# Design review: a nanobody against a four helix bundle protein from the FCB group

Target, the four helix bundle protein: MRQNDLLIRTFTFGVNCLKFLRILPNDPEGKLIRFQLGKSATSIGANYEESQTGSSKADFKNKVKIALREARESNFWLRVLEKLDGYDSEEFKALLNESNELKNILATIVNNTKL

Starting nanobody, numbered sequentially along its chain: DVQLVESGGGLVQAGGSLRLSCAASGFTFSDYAMYWGRQAPGKGREWVSGISDDGTMTAYASSVKGRFTISRDNAKNTLYLQMNNLKPEDTALYYCVKAPEYFDEDWPDWDSFEYWGQGTQVTVSS

Computed backbone of the complex, before any changes:
């Protein structure tokens, strides 16, 4: 994955999650998940962008680890939504798949960044 | 002033179809997510469907999934609900609902949103 592609991809994922969350009903479980997923999904791109400004390999790896944690959390909340009724549209499946792909990409970057 | 005017309701036999429209004015329609809600006699307001500002994302209540399709035409400031295979339990007053300008961190209940149309009656006979 080129750096520019991942910057755009992580940013776009956060925006698309927010757009999806805005159209859901605000019942008690949806309210909890909306808040948690909205924070984690937008944090992936924020932390990945911050990793691009670091001056050391250790700083880069640490910032990508934070983005990875946010991607894992986003994937978790999307899997929770998948287990609730009514969350099986093609748009939802695309978000769930993208969260898993971003998680794997970021994990690979962390693993390949040797100190 | 925000105005939301629903039309297209009526009496229909079970298994039939209707298409609801909502004409929107008084705000930049393309900036906001939109929703359809309904209220059956003696029941609370039920969320039916939502659509993102650019129309690329949609969601449906499980009770209508596969039968109803939400869409929007941002050039015409119009929201739509295509309702197929209608059932008597779909009988309700159907409302067009605008997303608030800002959501606070507690996210208000959707049925407390400020801007609702007057509704269009859908009656499905068995």

All structures and effects on binding here are computed rather than measured, and reflect how a structure prediction model judges the interface.

## CDR2 and the CDR3 proline

Trial 1 puts tyrosine in place of both Asp53 and Ala59 in the binder, and the predicted effect on binding is strongly unfavorable. In the starting design, which remains the incumbent, Asp53 forms a salt bridge with target Lys19 and Ala59 rests against target Ile23. The variant has no reliable pose, so lost charge pairing and crowding are both only possibilities.

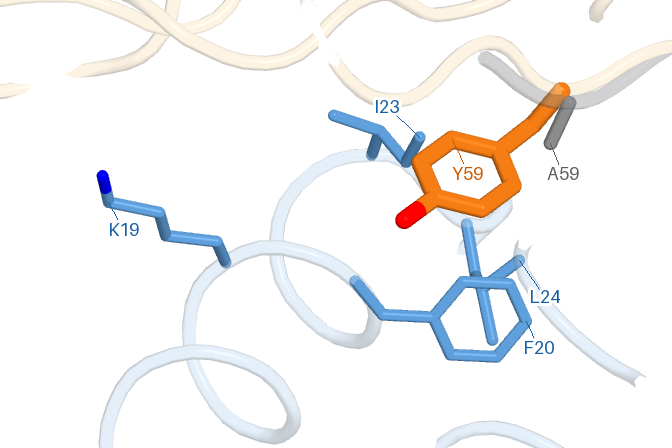
Tyrosine in place of Ala59, overlaid on the earlier pose near target Lys19, Phe20, Ile23 and Leu24, with the old side chain gray, the new orange and the target blue. The close-ups each come from a single predicted structure, whose polar contacts are dashed; only those that persist from model to model count as bonds in the text.

Trial 2 puts arginine in place of Pro108 in CDR3, and predicted affinity comes out behind the incumbent's. The proline's backbone hydrogen-bonds to target Asn26, whereas the variant cannot be placed confidently. The rigid ring may hold the loop in shape for that bond.

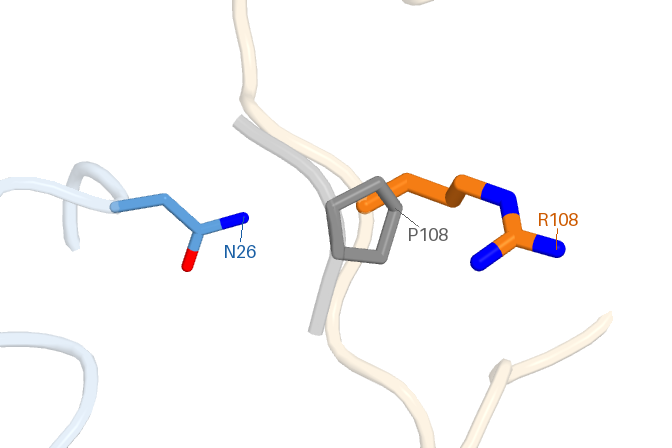
Arginine in place of Pro108, beside target Asn26.

In trial 3, with glutamine in place of Met57, the modelled variant looks like a far worse binder. This CDR2 methionine lies against target Asn16, Lys19, Phe20, Glu91 and Leu95. Glutamine, similar in length but polar, yields no dependable pose, suggesting that the patch needs a hydrophobic partner.

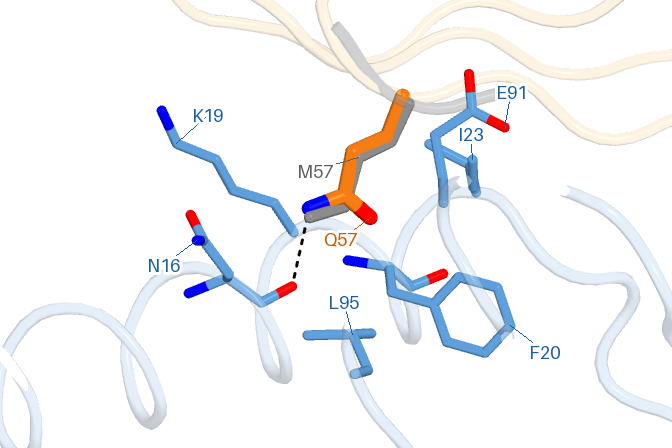
Glutamine in place of Met57, among target Asn16, Lys19, Phe20, Ile23, Glu91 and Leu95.

Trial 4 combines phenylalanine in place of Ile51 with lysine in place of Pro108, and the computed effect is unfavorable. Ile51 in CDR2 only grazes target Ile23, Pro108 bonds to target Asn26, and the variant's contacts are uncertain. Losing the proline could again suffice, but neither substitution is isolated.

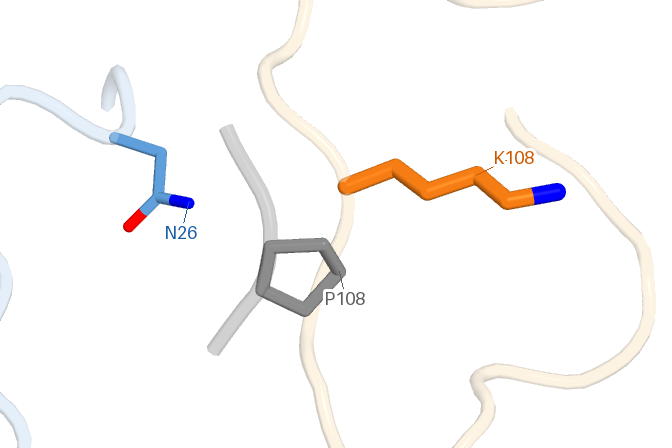
Lysine in place of Pro108, beside target Asn26.

Trial 5 has phenylalanine in place of Asp53 and leucine in place of Glu105, and expected affinity falls far behind. No trustworthy pose emerges. Glu105 in CDR3 merely brushes target Phe35, so removing the salt bridge from Asp53 to target Lys19 is the likelier cause, though unproven.

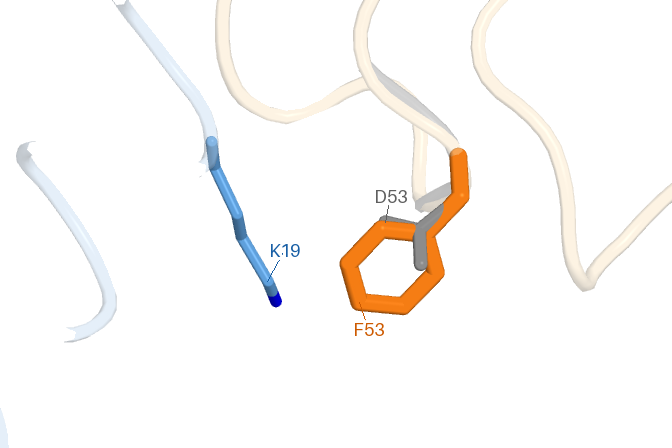
Phenylalanine in place of Asp53, overlaid on the earlier pose by target Lys19.

## CDR3 and the target loop around Asn26

In trial 6, leucine in place of Asp109 and phenylalanine in place of Trp110 give what is predicted to be a better binder. Both old residues hardly reach target Asn26. Leu109 now sits against target Asp27, while Phe110 skims target Pro25 and Asn26. Binder Trp47 gains a hydrogen bond to the backbone of target Ile23, and binder Trp107 settles against Asn26. Removing a negative charge near Asp27 plausibly helps, though the credit belongs to the pair, and both are carried forward.

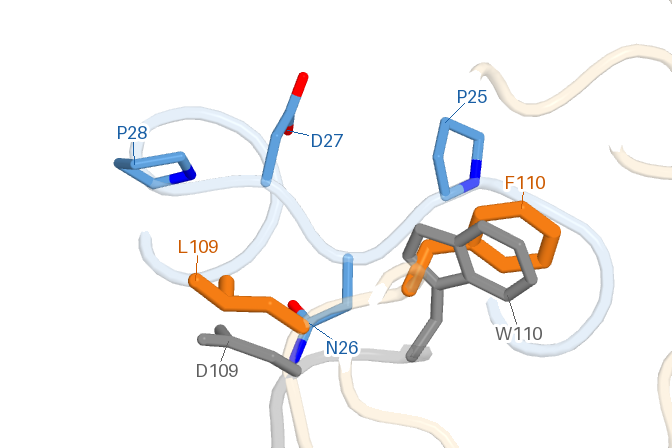
Leucine in place of Asp109 and phenylalanine in place of Trp110, along target Pro25, Asn26, Asp27 and Pro28.

Trial 7 puts tyrosine in place of Phe110, with a strongly unfavorable predicted effect. Phe110 touches target Pro25 and Asn26 only lightly, yet one added hydroxyl leaves the pose unresolved. The contacts do not explain so large a loss; perhaps the hydroxyl lacks room or a partner.

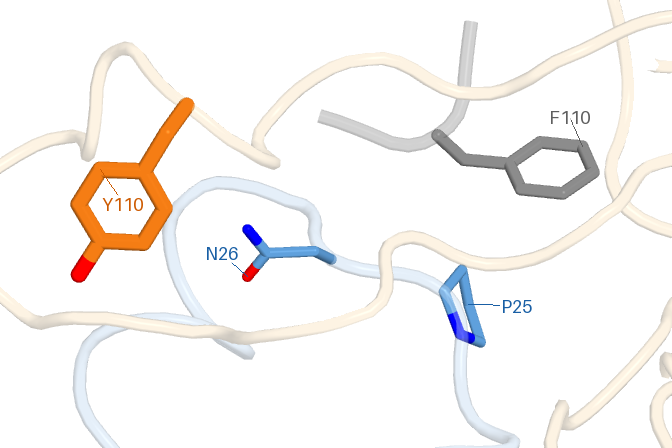
Tyrosine in place of Phe110, overlaid on the earlier pose by target Pro25 and Asn26.

Trial 8 pairs glutamate in place of Trp107 with isoleucine in place of Leu109, and computed affinity comes out far behind. Trp107 holds target Asn26 through packing and a backbone hydrogen bond, and Leu109 meets target Asp27. The variant docks unreliably; an acid near Asp27 or isoleucine's branching close to the backbone could be responsible.

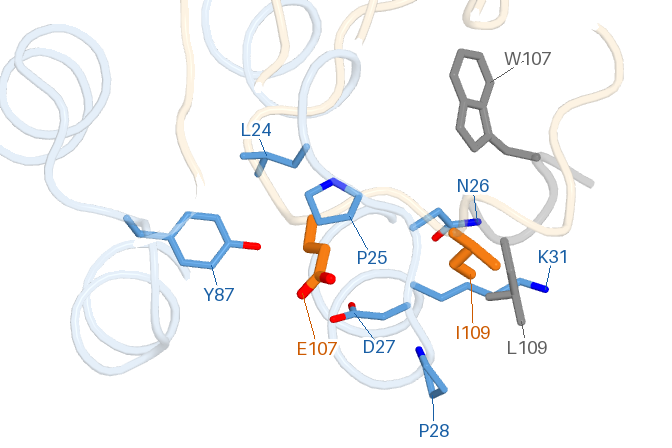
Glutamate in place of Trp107 and isoleucine in place of Leu109, overlaid on the earlier pose near target Leu24 through Pro28, Lys31 and Tyr87.

In trial 9, with proline in place of Ala33 and threonine in place of Trp107, the modelled variant looks like a better binder. In CDR1, Pro33 brushes target Arg22 as well as Ile23, which alanine already grazed. Thr107 gives up the packing on target Asn26 but keeps the backbone hydrogen bond and adds another to target Lys31, while binder Phe113 comes against Asn26. A large ring at 107 thus seems dispensable. Both substitutions join the incumbent, their separate contributions unknown.

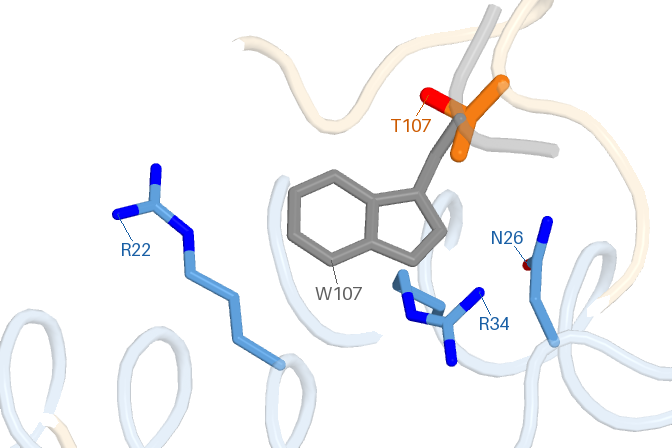
Threonine in place of Trp107, near target Arg22, Asn26 and Arg34.

## The target helix around Arg22 and Ile23

Trial 10 puts glutamine in place of Met57 and leucine in place of Phe110, and the expected effect is strongly unfavorable. Met57 covers target Asn16, Lys19, Phe20 and Glu91, Phe110 just reaches target Asn26, and the variant has no credible pose. Given trial 3, glutamine could account for the loss, so little is learned about leucine.

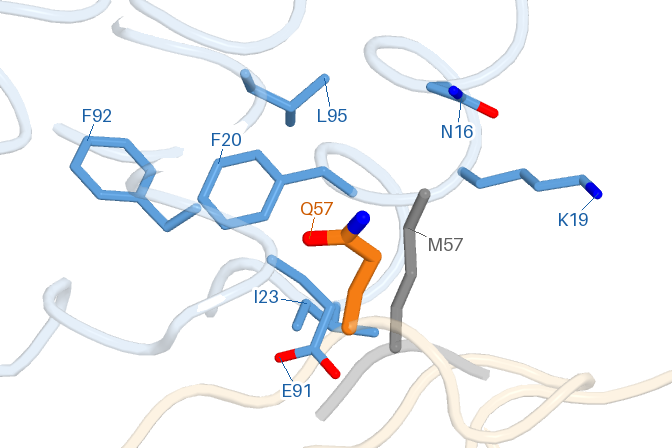
Glutamine in place of Met57, among target Asn16, Lys19, Phe20, Ile23, Glu91, Phe92 and Leu95.

Trial 11 puts glutamate in place of Phe103 in CDR3, and predicted affinity trails the incumbent's. Glutamate keeps the contact with target Arg22 and adds a salt bridge to target Arg34, while binder Phe110 gains a backbone hydrogen bond with target Asn26. These gains do not explain the result; an aromatic face against arginine may be worth more than the ion pair.

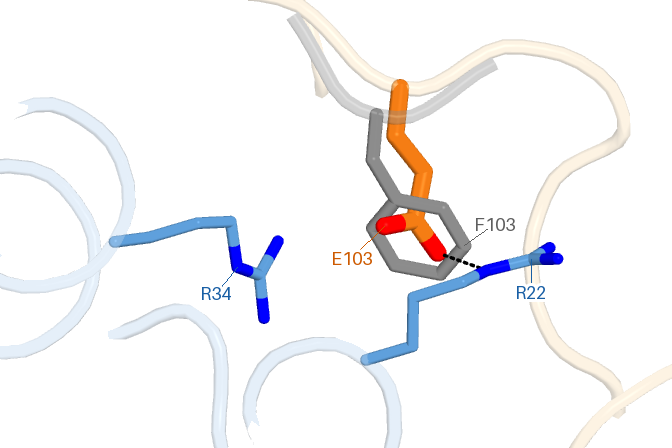
Glutamate in place of Phe103, beside target Arg22 and Arg34.

In trial 12, glutamine in place of Ser52 and serine in place of Pro108 give what is computed to be a far worse binder. Ser52 in CDR2 skims target Ile23, Pro108 bonds to target Asn26, and the variant's placement is uncertain. Crowding in CDR2 may compound a loosened CDR3.

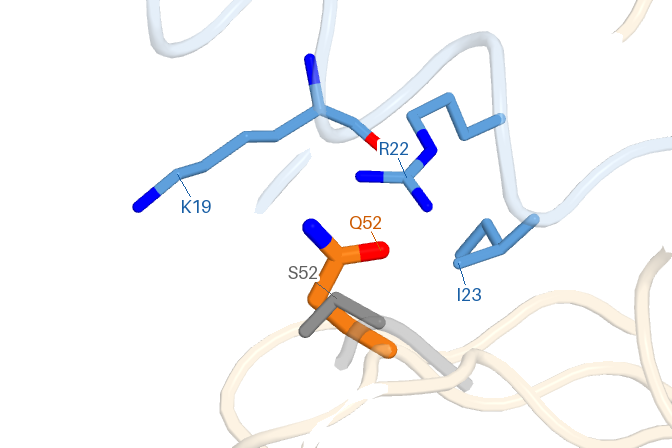
Glutamine in place of Ser52, near target Lys19, Arg22 and Ile23.

Trial 13 puts valine in place of Gly50 in CDR2, and the predicted effect is strongly unfavorable. Glycine makes only glancing contact with target Ile23, but valine leaves no convincing pose. The absence of a side chain probably makes room for Ile23.

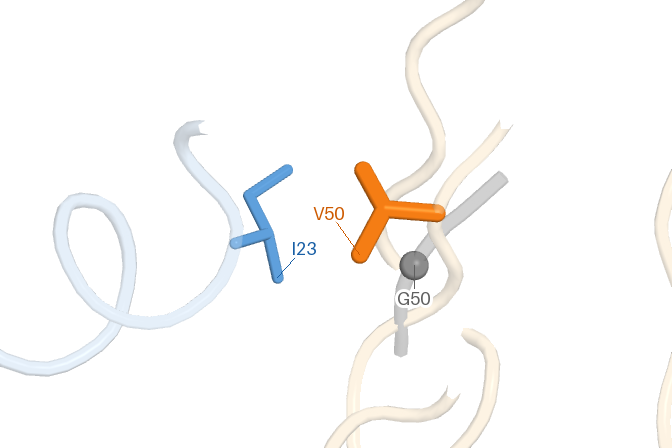
Valine in place of Gly50, beside target Ile23.

## The end of CDR3 and the edge of CDR2

Trial 14 puts tyrosine in place of Phe113, and predicted affinity comes out ahead. Either ring lies against target Asn26. Binder Phe110 now presses on target Pro25 and forms a backbone-to-backbone hydrogen bond with Asn26, while binder Lys65 loses its salt bridge to target Asp88. The hydroxyl shows no bond of its own to the target, so the benefit may come from reseating the loop. Tyr113 is carried forward.

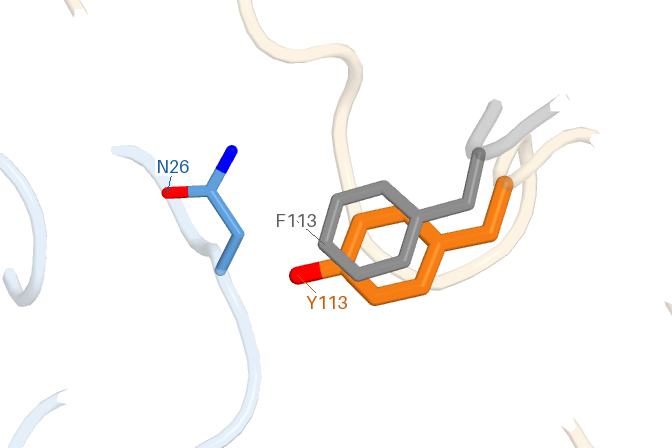
Tyrosine in place of Phe113, beside target Asn26.

In trial 15, with glutamate in place of Thr107 and isoleucine in place of Ser112, the modelled variant looks like a far worse binder. The backbone of Thr107 bonds to target Asn26 and Lys31, while Ser112 has no consistent target contact. The new pose is unresolved. As in trial 8, glutamate at 107 is suspect but not isolated.

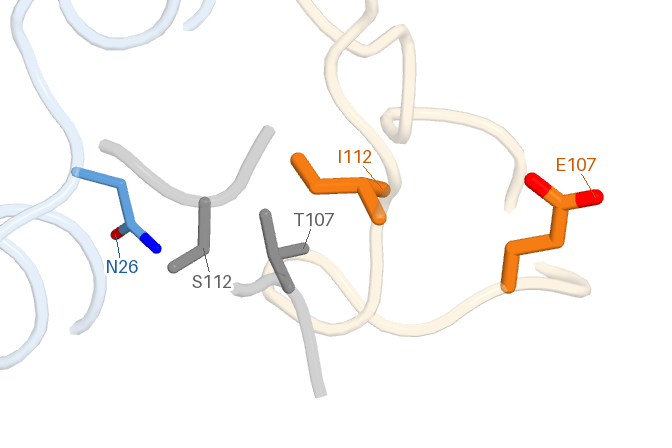
Glutamate in place of Thr107 and isoleucine in place of Ser112, overlaid on the earlier pose by target Asn26.

Trial 16 puts tyrosine in place of both Thr56 and Leu109, and the computed effect is about neutral. Binder position 56 grazes target Glu91 either way. Tyr109 keeps leucine's contacts with target Asp27 and Pro28 and also reaches Asn26, with no evident net benefit. The incumbent stays.

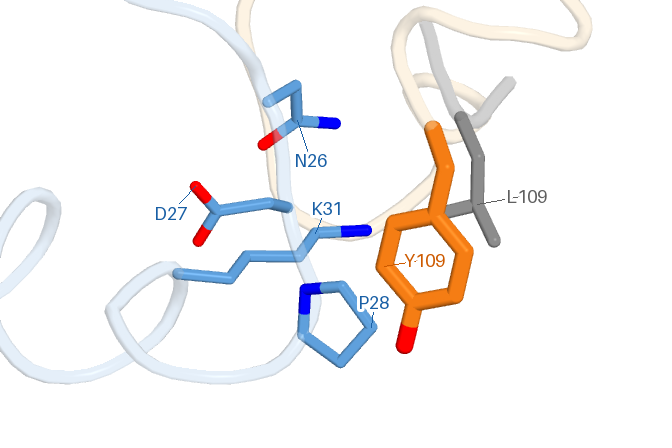
Tyrosine in place of Leu109, near target Asn26, Asp27, Pro28 and Lys31.

Trial 17 puts isoleucine in place of Thr56, and expected affinity comes out roughly even. Both residues only brush target Glu91, suggesting a tolerant, peripheral position, and threonine is retained.

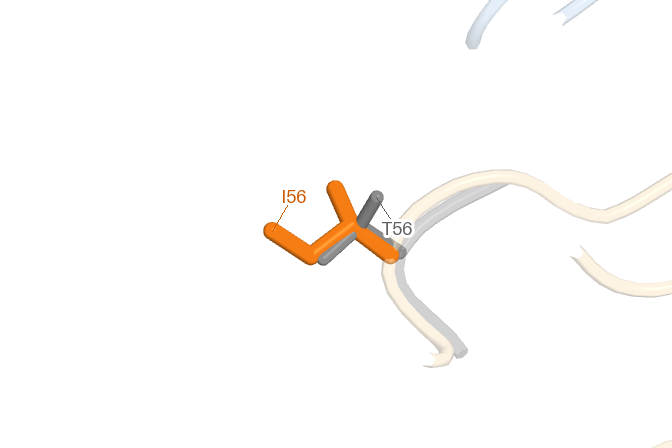
Isoleucine in place of Thr56, with no target residue close enough to be drawn.

## The whole interface

The best design comes from trial 14 and is predicted to bind far better than the start, with a confidently modelled interface. It carries Pro33, Thr107, Leu109, Phe110 and Tyr113.

Its sequence: DVQLVESGGGLVQAGGSLRLSCAASGFTFSDYPMYWGRQAPGKGREWVSGISDDGTMTAYASSVKGRFTISRDNAKNTLYLQMNNLKPEDTALYYCVKAPEYFDEDTPLFDSYEYWGQGTQVTVSS

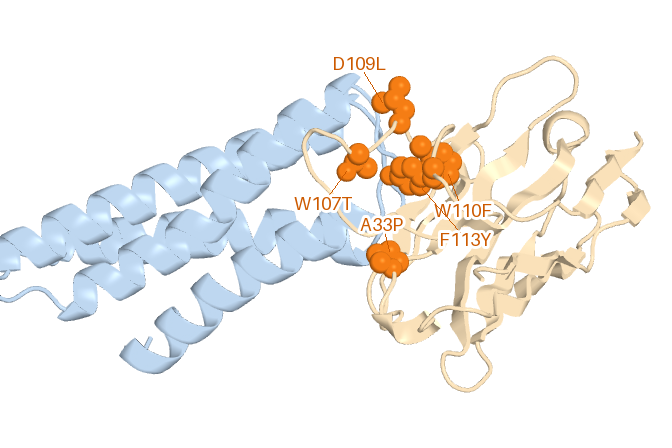
The final complex, with the target pale blue, the binder pale orange and side chains that differ from the start as orange spheres.

The predictions favor a hydrophobic surface over target Phe20 and Ile23 through Pro25, supplied by binder Tyr35, Trp47, Met57 and Ala59. Tyr35 and Trp47, never varied, also hydrogen-bond to the target's backbone, while binder Thr58, Tyr60 and Lys65 meet the stretch from target Asp88 to Glu91. Single substitutions support methionine at 57, glycine at 50 and phenylalanine at 103, facing target Arg22.

Along target Pro25 to Lys31, they favor a CDR3 that hydrogen-bonds through its backbone, with threonine at 107, proline at 108, leucine or perhaps tyrosine at 109, phenylalanine at 110 and tyrosine at 113. They disfavor a polar amide at 57, bulk at 50, an acid at 103, replacing Pro108 and a ring hydroxyl at 110. On the weaker evidence of paired substitutions, they also argue against aromatics at 53 and glutamate at 107.